The target was FlgN from Oceanotoga, possibly a single domain of the protein. The site was a helical surface that mixed hydrophobic side chains with polar and charged ones, and the starting design was a 63-residue minibinder.

Target sequence: MIYKNIYSIIEKENILLDDMTKSVQELRDLLSDKEKIDDVSPKIKEIEDLAFEFQKIDSKRNELIDIFSKENNIDKNIKTIVEFMEVKDSETAIVFANFFQKINDFMMNIDMLNEVINFQMNFNNLFMKLTNIEKTGKTTYGKKGYNQNNFNSSNNTWRG

Starting binder: MSLEEFKRRAREAGEAGDLEEMLELFPEFAEDHGENLSAEFLEGFVLYLRLVRDYVIREARRR

In silico complex, binder last:
């Protein structure tokens, strides 16, 4: 009974993780296309709704895992729990192992999302700085992050 | 860092329009909380997404 309940909950979480990962991938693609800016807010709302649903189901999983650990007198350590389950019910252990893989996949996609946003922000900041320098005529030299020019040294004939 | 510290710093960065700070804060927060997709992580992730949304809208209007 407890194994069937744990299995069922993790199955639902795995589906939500797949949906969340796909939505994050789609958000990353939307952020890379200026023509789709109006689609960003609905996609973020979609991800928020999925995360909320996952949290509700995951709270139930944590309750079942607490009961399971106490009844079997084992540590609430995930590795210990999966090793114990593998001996008793391999199907539940497998779905639990898939759960970890999907968490890693989700986290990897969040990292990739953050990289896209960071790249766009850095590009926008550089563009704004160049525009402000030309517009104001400031002589304050703000070159940074470039490994050039000032820089030195160089044997380049092109030096600005 | 804790969820409460992340929320405080993220809100301050958002009010200042400092997305650079936000983009640095979230990986640090995620490293401490993301391994198990805890409720704390998901709450911080949702806040992060909202700040990303606000940045994207602001940039679109500026252009």
């Amino acid at each position: 009974m407890i194994y069937k309940n744990i299995y069922s909950i993790i199955e639902k979480e795995n589906i939500l993780l797949d949906d969340m990962t796909k939505s994050v991938q789609e958000l990353r693609d939307l952020l890379s296309d200026k023509e789709k800016i109006d689609d960003v807010s609905p996609k973020i709302k979609e991800i928020e709704d999925l995360a909320f649903e996952f949290q509700k189901i995951d709270s139930k999983r944590n309750e079942l895992i607490d009961i399971f650990s106490k009844e079997n007198n084992i540590d609430k350590n995930i590795k210990t729990i999966v090793e114990f389950m593998e001996v008793k019910d391999s199907e539940t252990a497998i779905v639990f192992a898939n759960f970890f893989q999907k968490i890693n996949d989700f986290m990897m996609n969040i990292d990739m999302l953050n990289e896209v946003i960071n790249f766009q922000m850095n590009f926008n900041n550089l563009f704004m700085k160049l525009t402000n320098i030309e517009k104001t005529g400031k002589t304050t030299y703000g070159k940074k992050g470039y490994n050039q020019n000032n820089f030195n040294s160089s044997n380049n004939t092109w030096r600005g | 860092m804790s969820l409460e510290e992340f929320k405080r710093r993220a809100r301050e960065a958002g009010e200042a329009g400092d997305l650079e700070e936000m983009l640095e804060l979230f990986p640090e927060f995620a490293e401490d909380h993301g391994e198990n997709l805890s409720a704390e992580f998901l709450e911080g992730f949702v806040l992060y997404l909202r700040l990303v949304r606000d940045y994207v809208i602001r940039e679109a209007r500026r252009r």

All structures and outcomes were computed rather than measured, with each change judged from the predicted interface.

The binder's third helix lay along the target's Ile44, Ile47, Phe54 and Ile110, while its second helix met the target's Ile117, Asn118 and Met121. Each round changed the baseline, the best design so far, and replacements were carried forward only if they improved on it.

The first round's variant, Leu23→Val + Tyr48→Arg + Val56→Ile, was expected to bind less tightly than the baseline. The shorter Val23 lost the target's Ile117, and the pose shifted. Arg48 hydrogen-bonded to the target's Asn118 as well as Asn114, but this apparently did not compensate.

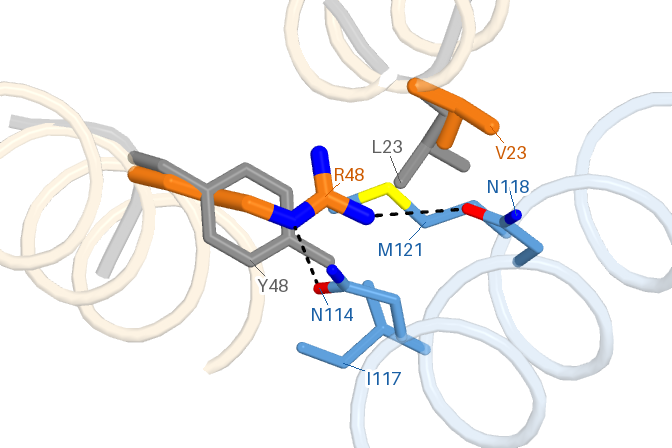
Leu23→Val and Tyr48→Arg near the target's Asn114, Ile117, Asn118 and Met121, with the old binder laid onto the new pose (old side chains gray, new ones orange, target residues blue). In every panel, a dashed line is a polar contact in that particular model; only those that persist from model to model count as bonds in the text.

Bearing Phe41→Ser + Val46→Leu + Leu49→Phe, the binder was predicted to bind far less strongly. Small, polar Ser41 gave up the phenyl ring's hydrophobic contacts with the target's Met107 and Ile110. In a shifted pose, Leu46 reached the target's Ile47, while Phe49 left Ile44 and Ile47 for Ile110 and Leu113.

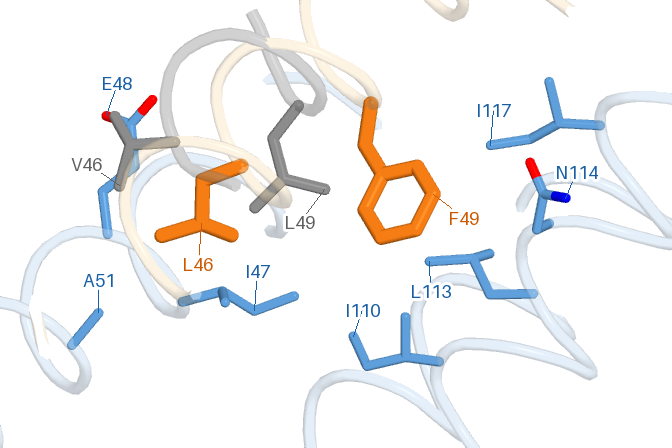
Leu49→Phe and Val46→Leu near the target's Ile47, Glu48, Ile110 and Leu113.

For Leu23→Ala + Gly34→Phe + Ala39→Gly, the predicted result was a setback. Ala23 and Gly39 made backbone hydrogen bonds to the target's Asn114 and Gln55, respectively, and Phe34 settled against its Met107. However, Ala23 no longer covered the target's Ile117 and Met121, and glycine generally destabilizes a helix.

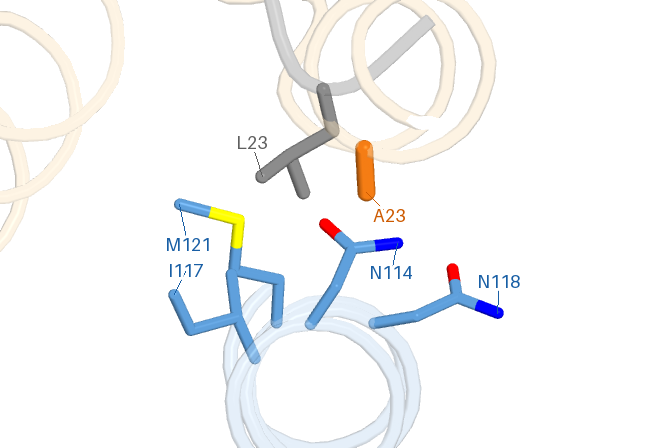
Leu23→Ala beside the target's Asn114, Ile117, Asn118 and Met121.

Against the target, Leu19→Ile + Asn36→Phe + Leu37→Asn made for an essentially unchanged binder in the prediction. Ile19 kept the target's Met121, but Asn37 lost its Phe54, Ile103 and Phe106. New contacts may have offset this, as Phe36 found the target's Ile78 and the binder's Phe41 and Leu42 took up its Phe106.

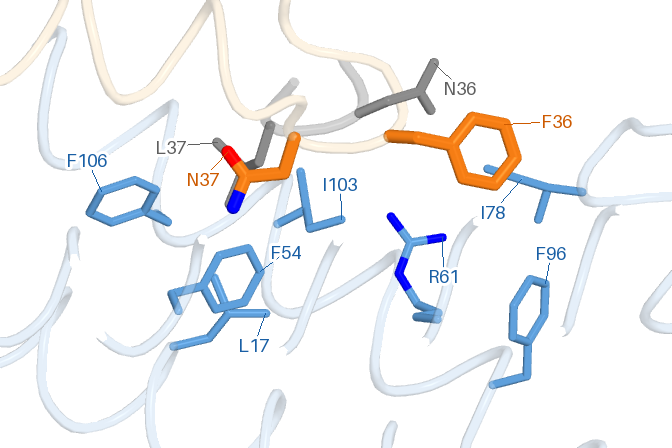
Asn36→Phe and Leu37→Asn near the target's Phe54, Ile78, Ile103 and Phe106.

The Phe26→Leu + Leu37→Gly + Ala39→Phe variant was expected to bind less tightly. Leu26 fell short of the target's Ile110, and Gly37 had no side chain to offer the hydrophobic patch that leucine had covered. Phe39, for all its bulk, merely kept alanine's contact with the target's Gln55.

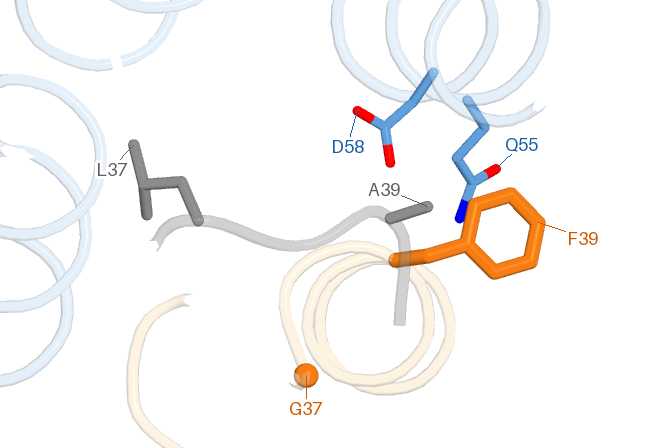
Leu37→Gly and Ala39→Phe with the target's Gln55 and Asp58, the old binder laid onto the new pose.

With Ala39→Arg + Phe45→Leu + Glu59→Asp, predicted binding stayed about the same. Leu45 lost the target's Ile47 but retained Phe106 and Ile110, suggesting that an aliphatic side chain could do much of the ring's work. Arg39 only grazed the target's Gln55, while Asp59 gained a hydrogen bond to its Asn124.

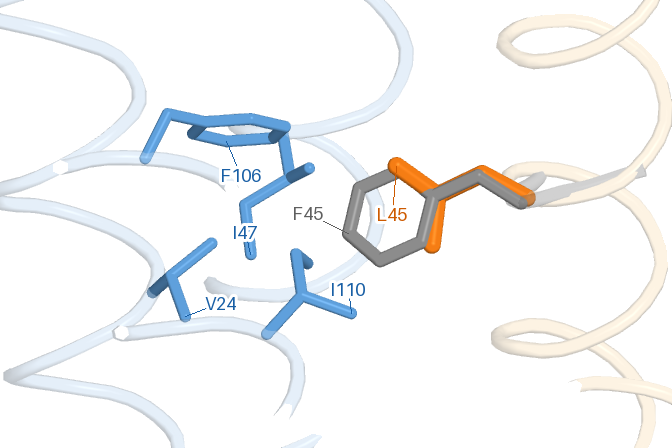
Phe45→Leu among the target's Val24, Ile47, Phe106 and Ile110.

Leu23→Met + Leu42→Tyr + Ala60→Ile amounted to a large predicted setback. Met23 traded the target's Met121 for Asn114, Tyr42 kept its Phe54 and Gln55, and Ile60 reached its Ile37. Although the binder's Phe41 came away from the target's Ile110, the contacts did not explain so large a drop.

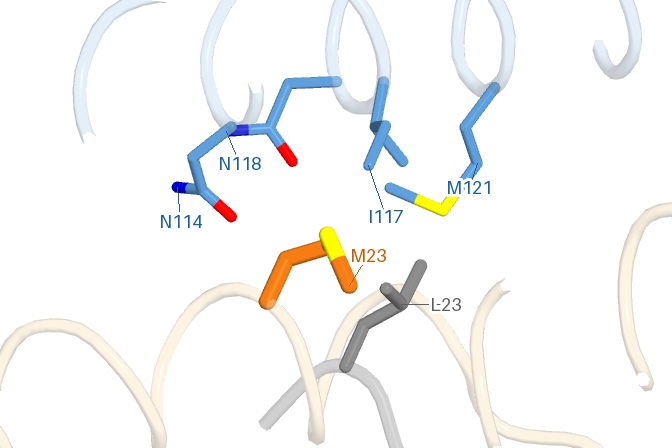
Leu23→Met beside the target's Asn114, Ile117, Asn118 and Met121.

Leu19→Phe + Ala39→Gly + Tyr48→Asn made for a worse binder in the model. Phe19 lost the target's Met121, and the shorter Asn48 lost tyrosine's hydrogen bond to its Asn114. Gly39 again bonded to the target's Gln55 through the backbone, but the pose shifted and the second helix shed further contacts.

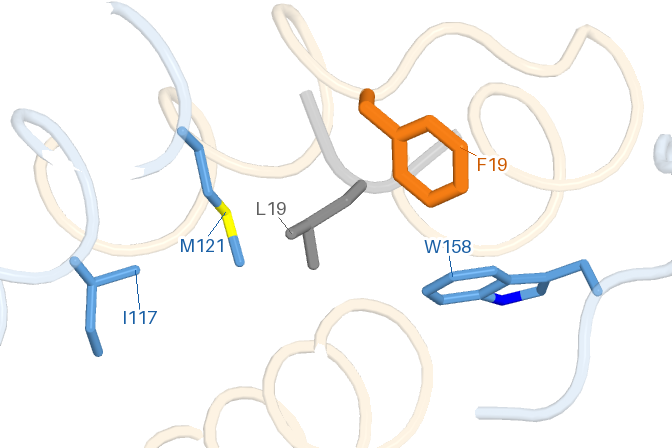
Leu19→Phe with the target's Ile117, Met121 and Trp158.

The Glu20→Arg + Phe41→Thr + Arg53→His variant was predicted to bind less tightly. Arg20 exchanged packing against the target's Met121 for hydrogen bonds to its Asn118 and Asn122, and His53 added one to its Ser41. Thr41, like serine earlier, left the target's Met107 and Ile110, which probably outweighed the polar gains.

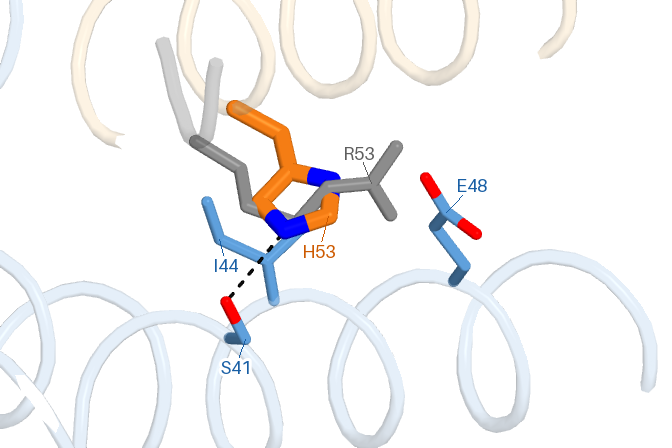
Arg53→His beside the target's Ser41, Ile44 and Glu48.

Bearing Leu19→Ala + Leu23→Phe + Leu37→Lys, the binder was expected to bind less strongly. Ala19 scarcely reached the target's Met121, and Phe23 held its Ile117 and Met121 but lost Asn118. Charged Lys37 abandoned the hydrophobic patch around the target's Phe54, this time with no new packing nearby.

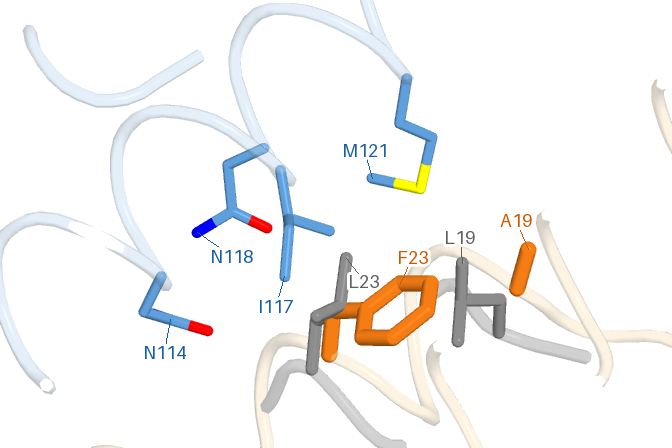
Leu23→Phe and Leu19→Ala near the target's Ile117, Asn118 and Met121.

For Leu23→Lys + Ala39→Glu + Leu42→His, the computed outcome was a large setback. The binder could not be placed reliably, so its new contacts were unknown. All three replacements put polar or charged groups where nonpolar ones had met the target, and burying such groups without partners is costly.

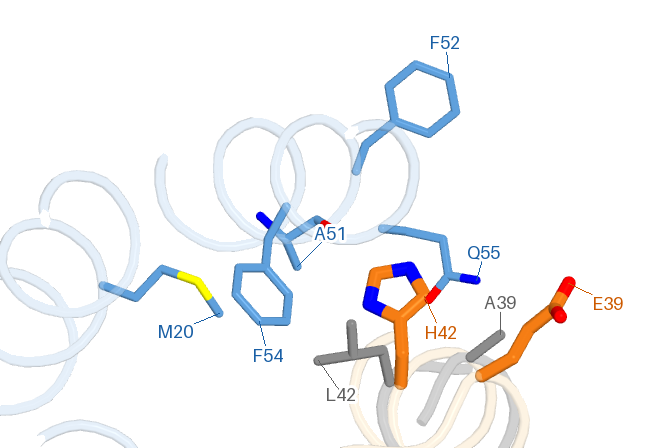
Leu42→His and Ala39→Glu near the target's Ala51, Phe54 and Gln55.

Against the target, Glu35→Ile + Phe41→Gln + Leu49→Tyr made for a far worse predicted binder. Again the placement was too uncertain to read contacts from. Glu35 had been peripheral, so suspicion fell on the other two changes, which paired a polar residue at 41 with an aromatic one at 49, as in the second round.

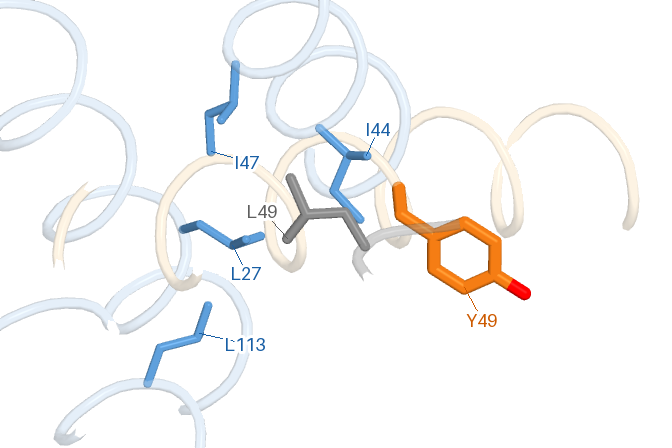
Leu49→Tyr near the target's Leu27, Ile44, Ile47 and Leu113, with the variant laid onto the earlier design's pose.

The Tyr48→Leu + Glu59→Tyr + Arg63→Gly variant was expected to bind less tightly. Leu48 had no hydroxyl to offer the target's Asn114. Gly63 lost a hydrogen bond to the target's Asn124, though it also removed a like charge near its Lys34. Tyr59 lay against the target's Asn124 and Met128, apparently without making up the difference.

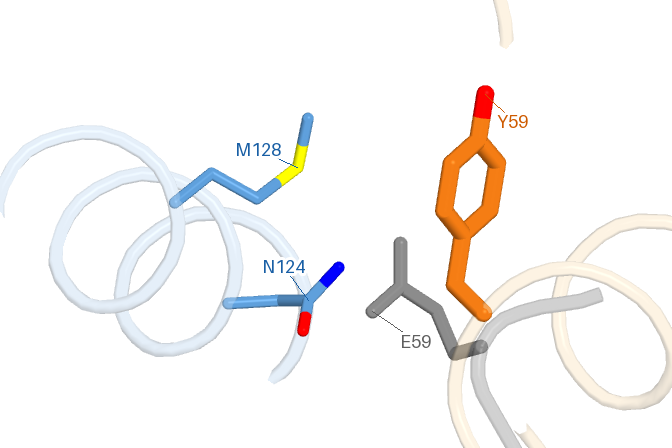
Glu59→Tyr beside the target's Asn124 and Met128.

With Ile57→Met + Glu59→Asp + Arg62→Gln, the binder kept roughly the same predicted strength. Met57 stayed at the fringe, Asp59 again hydrogen-bonded to the target's Asn124, and Gln62 let go of its Met128. These small exchanges at the end of the helix seemed to matter little or to cancel.

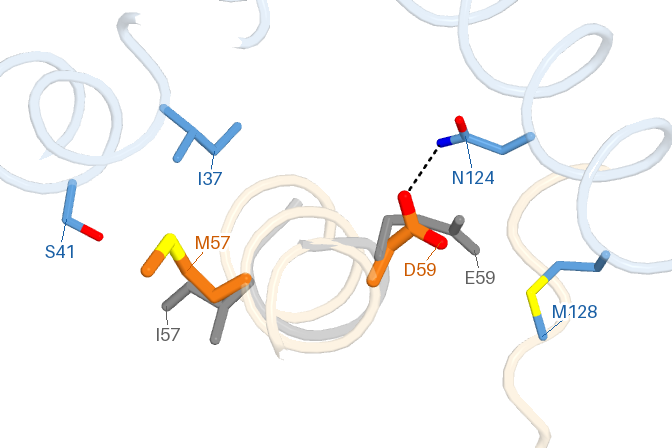
Glu59→Asp and Ile57→Met with the target's Ile37, Ser41, Asn124 and Met128.

Asn36→Phe + Leu42→Tyr + Phe45→Tyr came out as a large predicted setback. Phe36 rested on the target's Ile103, Tyr42 extended to its Met20 and Phe106, and Tyr45 lost its Ile47. Despite the added contacts, the two hydroxyls may have suited this hydrophobic surface poorly, and Tyr42 had already featured in one steep drop.

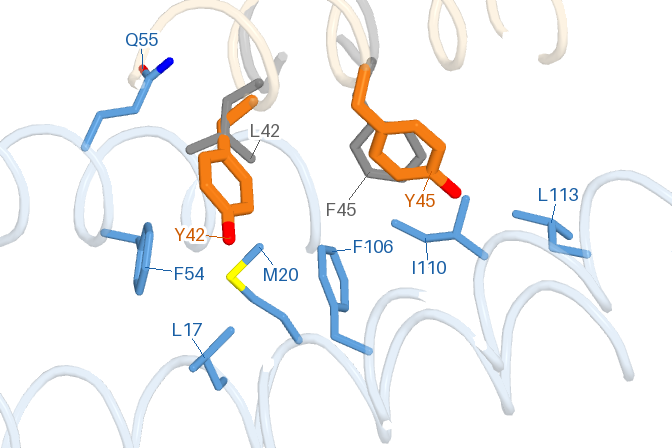
Leu42→Tyr and Phe45→Tyr among the target's Met20, Phe54, Phe106 and Ile110.

Leu23→Asn + Arg50→Lys + Val56→Leu made for a better binder in the prediction. Asn23 gave up the target's Ile117 and Met121 but hydrogen-bonded to its Asn118, amide to amide, while the binder's Tyr48 took over Ile117. Lys50 formed a salt bridge with the target's Glu48, where arginine had only packed, and Leu56 kept its Ile37 but lost Val40. The credit could not be divided, and all three entered the new baseline.

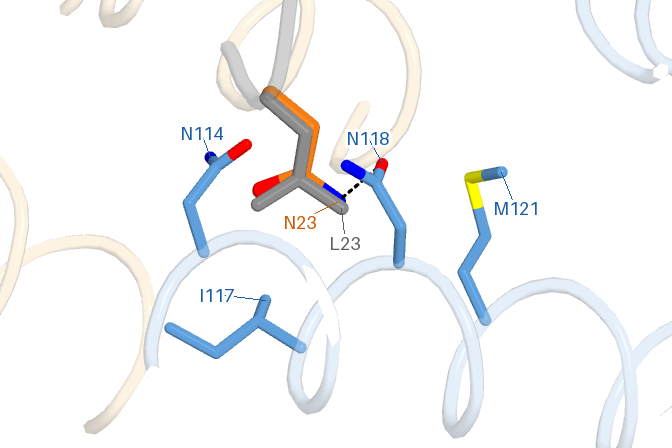
Leu23→Asn beside the target's Asn114, Ile117, Asn118 and Met121.

The Pro27→Asn + Val46→Ile + Arg63→Asn variant was predicted to bind more tightly than that new baseline. Asn27 hydrogen-bonded to the target's Asn114, which proline had only brushed, and the longer Ile46 added the target's Ile47 to its contact with Glu48. Position 63 had no lasting contact before or after. The pose shifted, so the gain may have reflected the overall fit, and all three were kept.

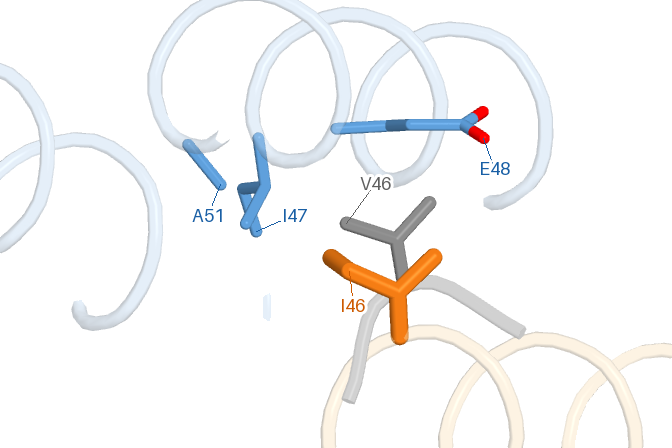
Val46→Ile beside the target's Ile47, Glu48 and Ala51.

This variant was the best overall, with a confidently modelled interface and far better predicted binding than the start. It carried Leu23→Asn + Pro27→Asn + Val46→Ile + Arg50→Lys + Val56→Leu + Arg63→Asn.

Final binder: MSLEEFKRRAREAGEAGDLEEMNELFNEFAEDHGENLSAEFLEGFILYLKLVRDYLIREARRN

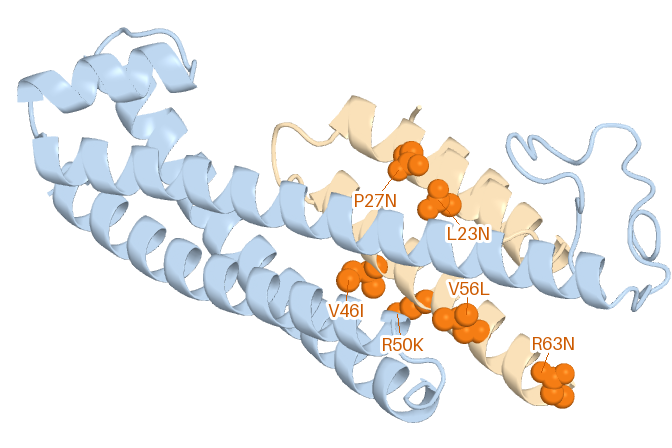
The final complex, with the target pale blue, the binder pale orange and the side chains that differ from the start shown as orange spheres.

Because replacements always came in groups, the lessons for single positions remained inferences. The predictions favored a hydrophobic core on the binder's third helix: Phe41 against the target's Met107 and Ile110, Leu42 against its Phe54 and Phe106, Phe45 (or perhaps leucine) against its Ile110, Ile46 against its Ile47, and Leu49 against its Ile44 and Ile47. The binder's Leu19, Phe26, Leu37 and Leu56 extended this nonpolar cover.

Beside that core, they favored matched polar partners: the binder's Asn23, Asn27 and Tyr48 around the target's Asn114 and Asn118, and its Lys50 opposite the target's Glu48. They disfavored variants with a polar residue at binder position 41, tyrosine or histidine at 42, an aromatic ring at 49, or no tyrosine at 48, and extra contacts elsewhere did not rescue them.